# An antibody Fv against a Methylosinus CdiI domain protein

The surface this binder covers is a patchwork of helices and loops, with charged and polar side chains, some hydrophobic ones and a stretch rich in glycine and serine. It belongs to a CdiI immunity protein domain-containing protein from Methylosinus.

Target sequence: MTVPDAFNAIANSFHQDTFLFHNSLDSAIRGSISELTPEQMRIAKDYLDELLSGKYSREQLIDIWSKSPAGSGGFGMPSPADGFLNRIRAALEAKLEALESE

Starting design: VH: QVQLQQSDAELVKPGASVKISCKASGYMAGLFDRHWVKQKPEQGLEWIGYILLWEDYIKYNEKFKGKATLTADKSSSTAYMQLNSLTSEDSAVYFCKMHFFAYWGQGTTLTVSS VL: DIVMTQSQKFMSTSLGNRVSVTCKASQNIGDRLAWFQQKPGQSPKTLIYSATKRASGVPDRFTGSGSGTDFTLTINNVQSEDLAEYFCQQSYFSPWTFGGGTKLEIK

Backbone model:
Amino acid sequence: MTVPDAFNAIANSFHQDTFLFHNSLDSAIRGSISELTPEQMRIAKDYLDELLSGKYSREQLIDIWSKSPAGSGGFGMPSPADGFLNRIRAALEAKLEALESE
Amino acid sequence: QVQLQQSDAELVKPGASVKISCKASGYMAGLFDRHWVKQKPEQGLEWIGYILLWEDYIKYNEKFKGKATLTADKSSSTAYMQLNSLTSEDSAVYFCKMHFFAYWGQGTTLTVSS
Amino acid sequence: DIVMTQSQKFMSTSLGNRVSVTCKASQNIGDRLAWFQQKPGQSPKTLIYSATKRASGVPDRFTGSGSGTDFTLTINNVQSEDLAEYFCQQSYFSPWTFGGGTKLEIK
């Protein structure tokens, strides 16, 4: 499965210094999607839908994250893994819905 | 701000076991992995393994399977490493760390003396 | 296992000089490389992550370069507080192996 650039753009906001700029995981997540275009948000959301479809074990999700820019930046997968990824998906969905209402 | 506090130095006899603790404090303390690293002056640093507290998921360096047992107490955000069948080769400083690179404990010195 | 080689165990320099610490990986690891500083009796401190990205609070005289197999930590304008041991660690493939370390001495 090919990792989309949009997902890697989100993951790139997570690194060892993320919590010098954010005081919560939710704040970091909102920041990570803030500069994405609606098209990038849809691509990233579709990828997260696939990851969270039930086809992947927690070990596989951890491995995908560790191989992303977040892993190279020293930001390990937060526990619980499927909960963290679902928070990102939910933030993407909420922002896409807000844009459609404009 | 995350801080990691490790248990005090240990002096033990060969053949014994020891359990080293690593307690995380701070807002994000319960969310992240705990990695364990061994440091010997002449042999450098070796990654032992890690544990994800909420997932009960553990990954070991194969070299340390049987030597090290990783456990955790989620409610106190404390990770533990038990070292078994101690020999002088186990004398080292053991670090826990979180966030892969970001937060290191102060280290726990283990001396195995016959 | 990926072997990380720091070919120089010891380096000696003078205040204000430029020094380069090298680290070679036994296979291509992309940018999955961090540099640590460890002063005597202390825990390691991250200087560089993702091969080239300076950790927050690290002076800009520390720079990381390289990708793939050959990596360099460069310290410009060496200061007395830079007396330490420097380690690389790869994060590409488990086990996450370290280099053997380079001790920097200042004359």

All structures and effects on binding described here come from computer prediction, not laboratory measurement. Residues are numbered sequentially along each chain, without an antibody numbering scheme, and binder residues are marked VH or VL. Each trial is compared with the reference, the best design up to that point.

## The light chain and the center of the site

### Trial 1. What does VL Y92F do?

Prediction: A loss of affinity. VL Y92, in CDR-L3, has no steady target contact at the start, yet removing its hydroxyl leaves the model unable to place the binder reliably. The contacts do not explain this, and the starting design remains the reference.

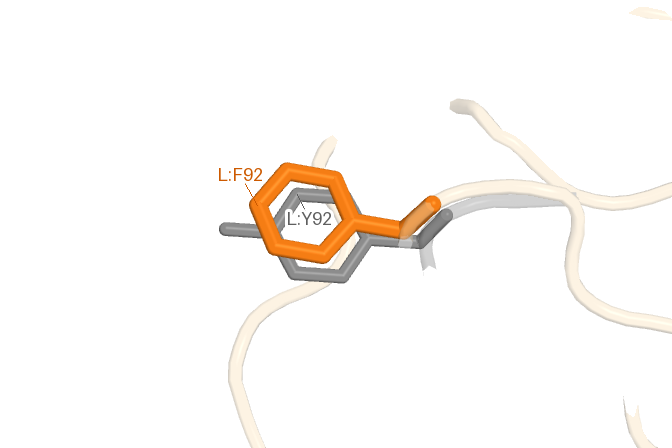
VL Y92F, with the old side chain gray and the new one orange; target residues, blue in these close-ups, are too distant to be drawn here. The close-ups each come from a single predicted structure, whose polar contacts are dashed; only those that persist from model to model count as bonds in the text.

### Trial 2. How does VL R32Y/Y92E fare?

Prediction: A large loss, and both changes are dropped. VL R32, in CDR-L1, hydrogen bonds to the backbone of target S66, K67 and S68 and rests against K67 and S72. The variant has no dependable binding position. Tyrosine may fit that backbone poorly, but the new charge at VL 92 could also contribute.

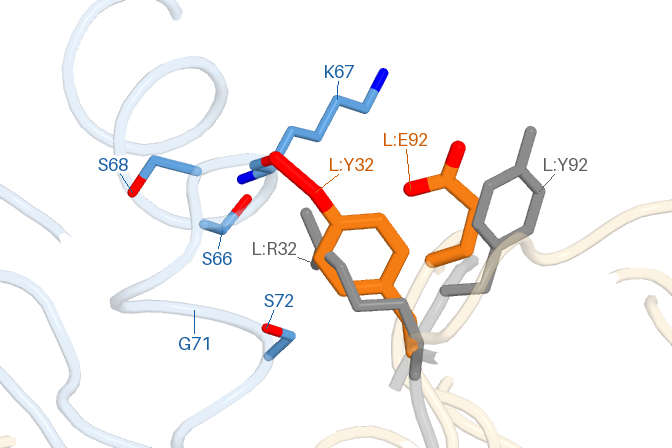
VL R32Y/Y92E with target S66, K67, S68, G71 and S72.

### Trial 3. What follows from VH H99G?

Prediction: The change is expected to reduce affinity and is not kept. VH H99, in CDR-H3, only grazes target Q16, G74, F75 and G76, but with glycine the docking becomes uncertain. Removing the side chain may leave a gap or loosen the loop.

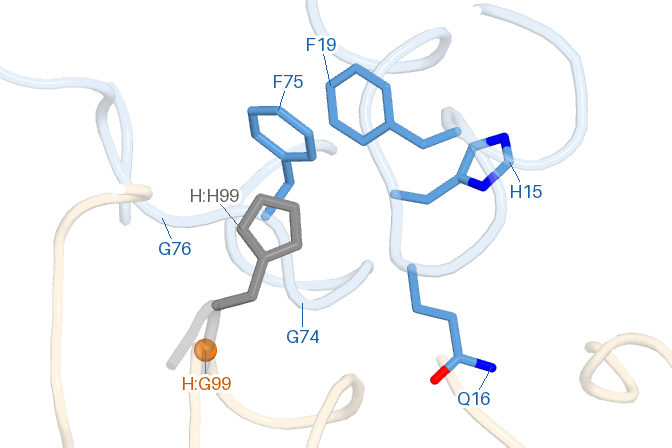
VH H99G with target H15, Q16, F19 and G74 to G76.

### Trial 4. What is the effect of VH F32D?

Prediction: It is harmful, so phenylalanine stays. VH F32, in CDR-H1, lies against target F19, and the aspartate variant yields no trustworthy complex. A small charged group is probably a poor partner for that nonpolar ring.

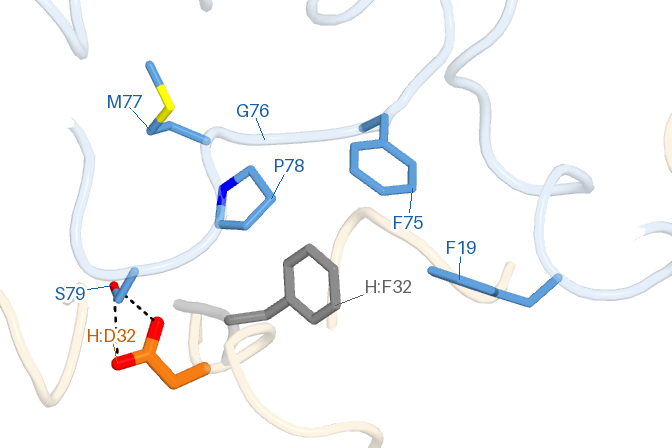
VH F32D with target F19 and F75 to S79.

### Trial 5. And VL Y49W?

Prediction: A loss, leaving the reference unchanged. The framework residue VL Y49 hydrogen bonds to target H15 and sits against H15, Q16 and G73. With tryptophan, the model settles on no clear arrangement. The wider ring lacks the hydroxyl and may crowd this spot.

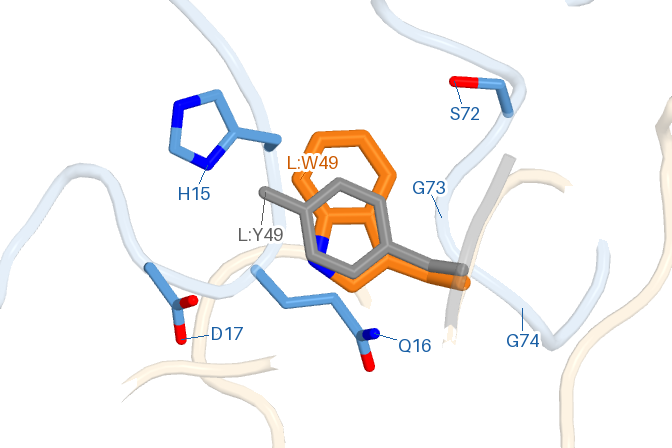
VL Y49W with target H15 to D17 and S72 to G74.

### Trial 6. What happens with VL R32H?

Prediction: A gain, and this design becomes the reference. Histidine keeps arginine's hydrogen bonds to the backbone of target S66, K67 and S68, while its packing moves from K67 and S72 to G71 and S72. A compact polar ring may fit more snugly among these small residues than a long, flexible side chain.

Elsewhere, VH K59 gains a salt bridge with target E59, VH H99 meets target P78, and VL T46 hydrogen bonds to target Q16. VL S56 stops packing against target D17.

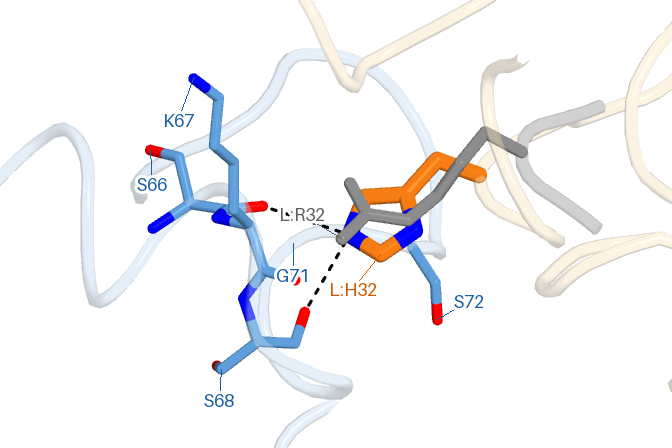
VL R32H with target S66, K67, S68, G71 and S72.

## CDR-H2 and its surroundings

### Trial 7. What does VH Y57H bring?

Prediction: No appreciable change, so tyrosine is retained. VH Y57 leans on target R58 and I62 and hydrogen bonds to E59. Histidine touches R58 and E59 but loses that bond and the I62 contact.

The binder also shifts. VH L31 and F32 pick up target S79 and P78, and VL D31 bonds to target S72, while VH D33 leaves target P78 and VH H35 and V37 leave target F75. These exchanges appear to cancel.

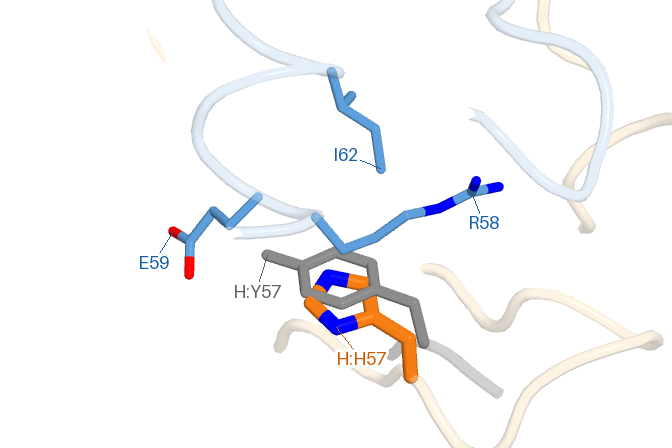
VH Y57H with target R58, E59 and I62, the old binder laid onto the new pose.

### Trial 8. How does VH L52F compare?

Prediction: It is harmless, but offers no advantage and is set aside. Leucine contacts target P78 and S79, whereas phenylalanine contacts S79 and P80. Trading one proline surface for another seems to make little difference.

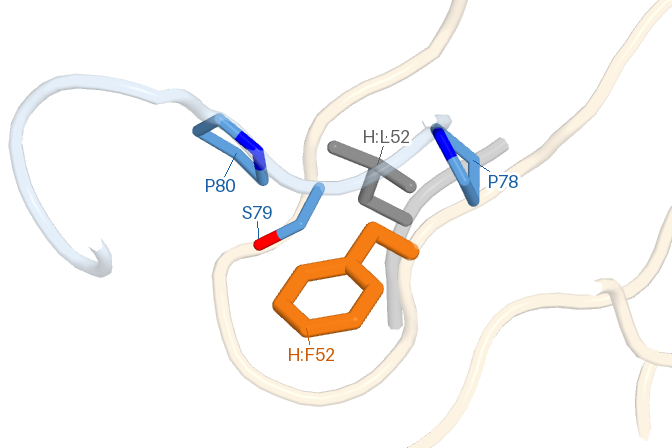
VH L52F with target P78, S79 and P80.

### Trial 9. What about VH L52I?

Prediction: Affinity is expected to stay about the same, and leucine remains. Isoleucine adds target P80 to the P78 and S79 contacts, and VH Y27 now reaches target H22. This position apparently accepts several hydrophobic shapes without rewarding the extra contact.

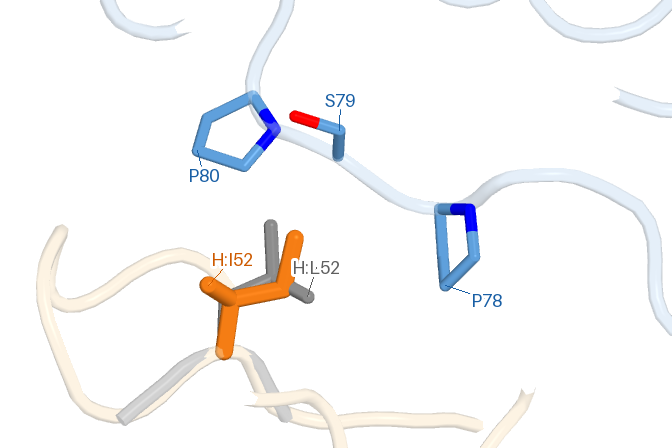
VH L52I with target P78, S79 and P80.

## Around the target's glycine-rich stretch

### Trial 10. What comes of VH H35Y?

Prediction: The change is expected to enhance affinity and joins the reference. VH H35, in CDR-H1, packs against target F75 and hydrogen bonds to its backbone, whereas tyrosine makes no steady target contact. VH V37 and W47 also lose target F75, and VH D33 loses target P78.

In exchange, VH F32 gains target P78, and VH E55 packs against target R58 and S79. The benefit may be indirect, with the larger ring altering how the heavy chain sits, but the contacts alone do not establish that.

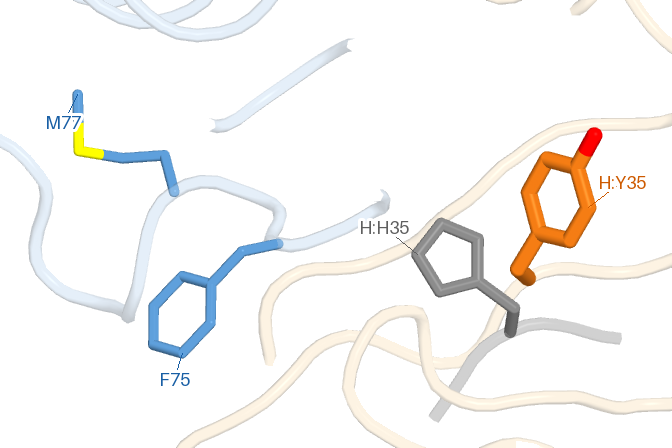
VH H35Y with target F75 and M77.

### Trial 11. What does VH F100W do?

Prediction: It is neutral and is not adopted. Tryptophan at this CDR-H3 position keeps phenylalanine's contacts with target F75 and G76 and extends to S66. VH F101 gains a backbone-to-backbone hydrogen bond with target G74, while VH E55 loses its packing on target S79. More aromatic surface here seems to buy little.

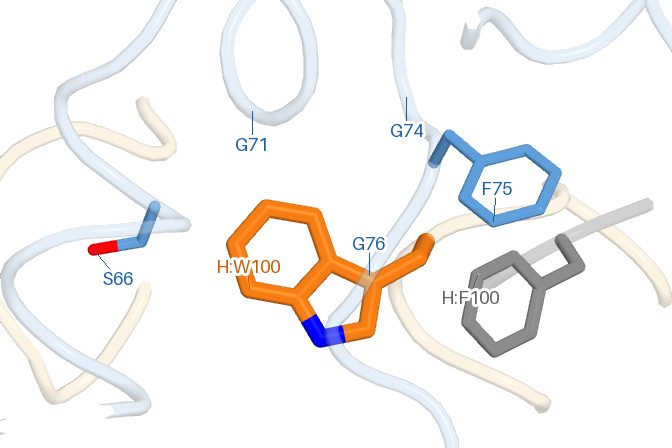
VH F100W with target S66, G71 and G74 to G76, the old binder laid onto the new pose.

### Trial 12. How does VH F100T/F101Y turn out?

Prediction: The pair is helpful, and both changes are carried forward. At VH 100, packing against target F75 and G76 gives way to light contact with G74 to G76. At VH 101, phenylalanine only brushes target Q16, but tyrosine lies against Q16, G73 and G74 and forms a backbone-to-backbone hydrogen bond with G74. VH Y57 also regains its bond to target E59, and VH E55 stops packing on target S79.

Glycines leave the target's backbone accessible, which may suit a flat ring. Neither change is tested alone, however, so the credit belongs to the pair. The G74 bond also appears in trial 11 without a predicted gain.

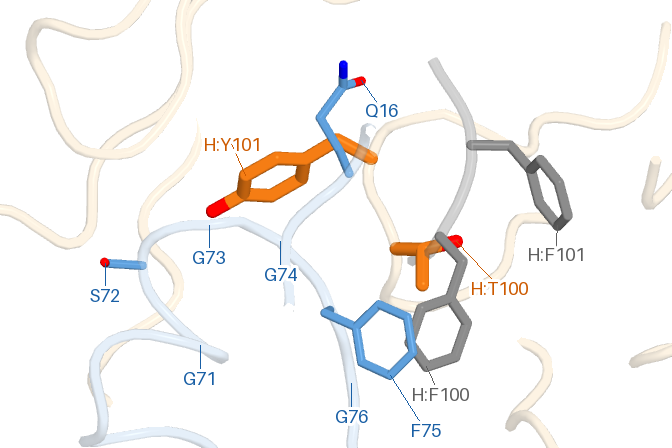
VH F100T/F101Y with target Q16 and G71 to G76.

### Trial 13. What results from VH F32W / VL S91P?

Prediction: A large loss, so the reference stands. VH F32 by now nestles against target F75, G76 and P78, and VL S91, in CDR-L3, hydrogen bonds to the backbone of target G71. The variant cannot be positioned with confidence. Tryptophan may be too bulky, and proline cannot donate a hydrogen bond and may distort its loop. Their effects cannot be separated.

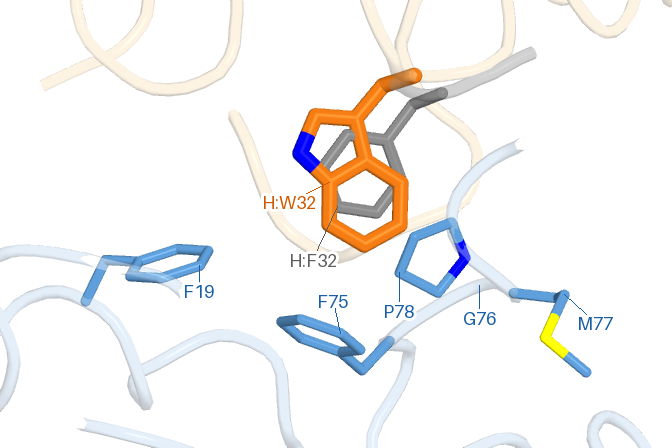
VH F32W with target F19 and F75 to P78, the variant laid onto the earlier design's pose.

## The CDR1 loops and CDR-H3

### Trial 14. What is the effect of VL H32Y?

Prediction: It is expected to reduce affinity sharply, and histidine stays. In the reference, VL H32 hydrogen bonds to the backbone of target S66, K67 and S72 and fits against K67, G71 and S72. Tyrosine gives no reliable complex. Arginine and histidine both reach this backbone through nitrogen donors, and a long, rigid phenol probably cannot match their geometry. This suggests that tyrosine also contributes to the predicted loss in trial 2.

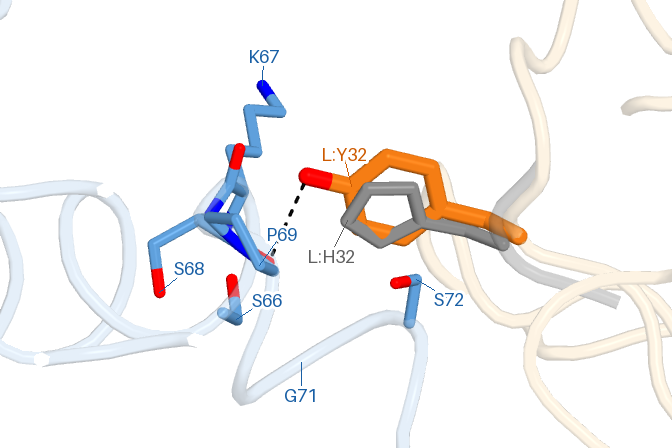
VL H32Y with target S66 to P69, G71 and S72.

### Trial 15. And VH Y27W?

Prediction: Neither gain nor loss, so tyrosine is kept. VH Y27, in CDR-H1, touches target S24, and tryptophan spreads over F19, N23 and S24. There seems to be room for the larger ring, but no reward for it.

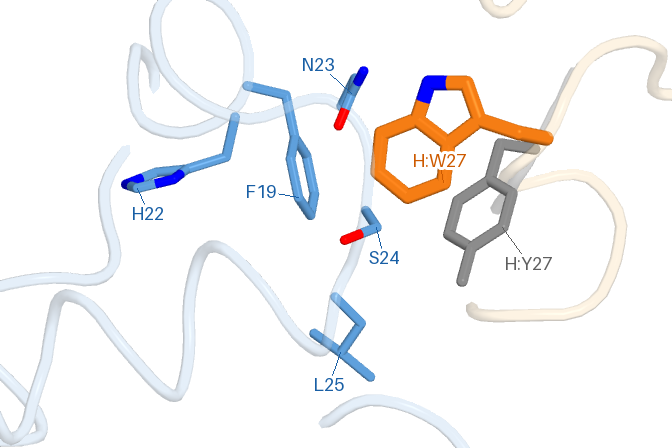
VH Y27W with target F19 and H22 to L25.

### Trial 16. How does VH Y101T / VL H32Q fare?

Prediction: The combination is very harmful and is discarded. It removes the ring covering target Q16, G73 and G74, along with the histidine bonded to the backbone of target S66, K67 and S72. No convincing binding mode remains. Threonine offers less surface, and glutamine lacks histidine's fixed shape, but either change or both could be responsible.

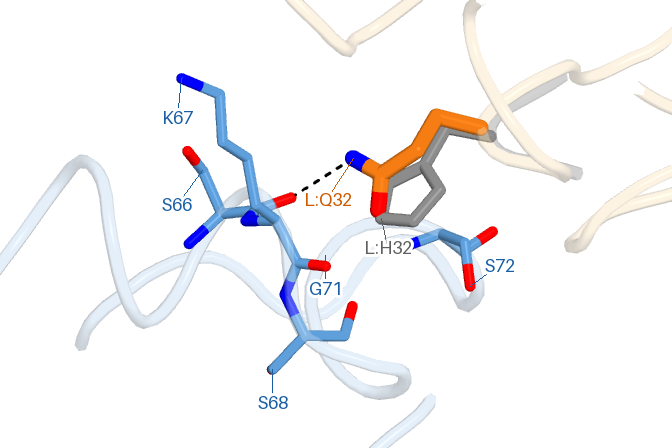
VL H32Q with target S66, K67, S68, G71 and S72.

## The whole interface

The best design is the one from trial 12, carrying VH H35Y/F100T/F101Y and VL R32H. Its interface is modelled with confidence, and it represents a large predicted gain over the start.

Final design: VH: QVQLQQSDAELVKPGASVKISCKASGYMAGLFDRYWVKQKPEQGLEWIGYILLWEDYIKYNEKFKGKATLTADKSSSTAYMQLNSLTSEDSAVYFCKMHTYAYWGQGTTLTVSS VL: DIVMTQSQKFMSTSLGNRVSVTCKASQNIGDHLAWFQQKPGQSPKTLIYSATKRASGVPDRFTGSGSGTDFTLTINNVQSEDLAEYFCQQSYFSPWTFGGGTKLEIK

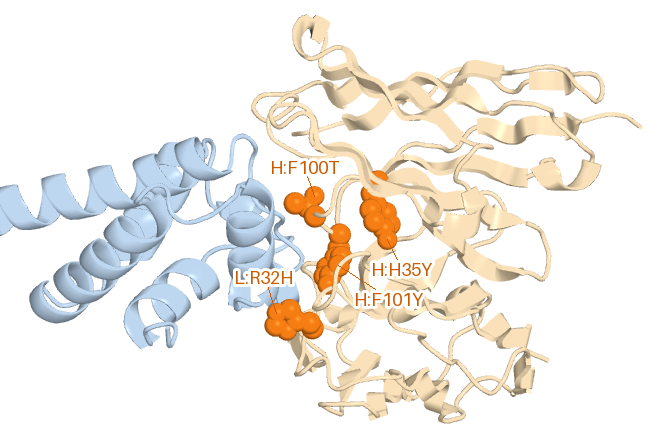
The final complex, with the target pale blue, the binder pale orange and side chains that differ from the start as orange spheres.

## What this target wants

The predictions favor a close fit along target S66 to G76, much of it through backbone hydrogen bonds. Histidine is the preferred side chain at VL 32, with the small polar VL S50 and S91 bonding to target G71 to G73. Tyrosines at VL 49 and VH 101 cover target Q16 and G73, the latter favored together with VH T100. VL T46 adds a hydrogen bond to target Q16.

On the heavy chain, the modelled interface uses nonpolar side chains against nonpolar ones: VH F32 on target F75 and P78, VH M28 on target F19 and L25, and VH W54 on target P80. The acidic VH E55 pairs with target R58, and VH Y57 bonds to target E59. Tyrosine is favored at VH 35 despite having no steady contact.

The predictions argue against tyrosine at VL 32, tryptophan at VL 49, phenylalanine at VL 92, aspartate at VH 32 and glycine at VH 99. The pairs VH F32W / VL S91P and VH Y101T / VL H32Q are also best avoided. Larger rings at VH 27, 52 and 100 are tolerated, but bring no expected gain in affinity.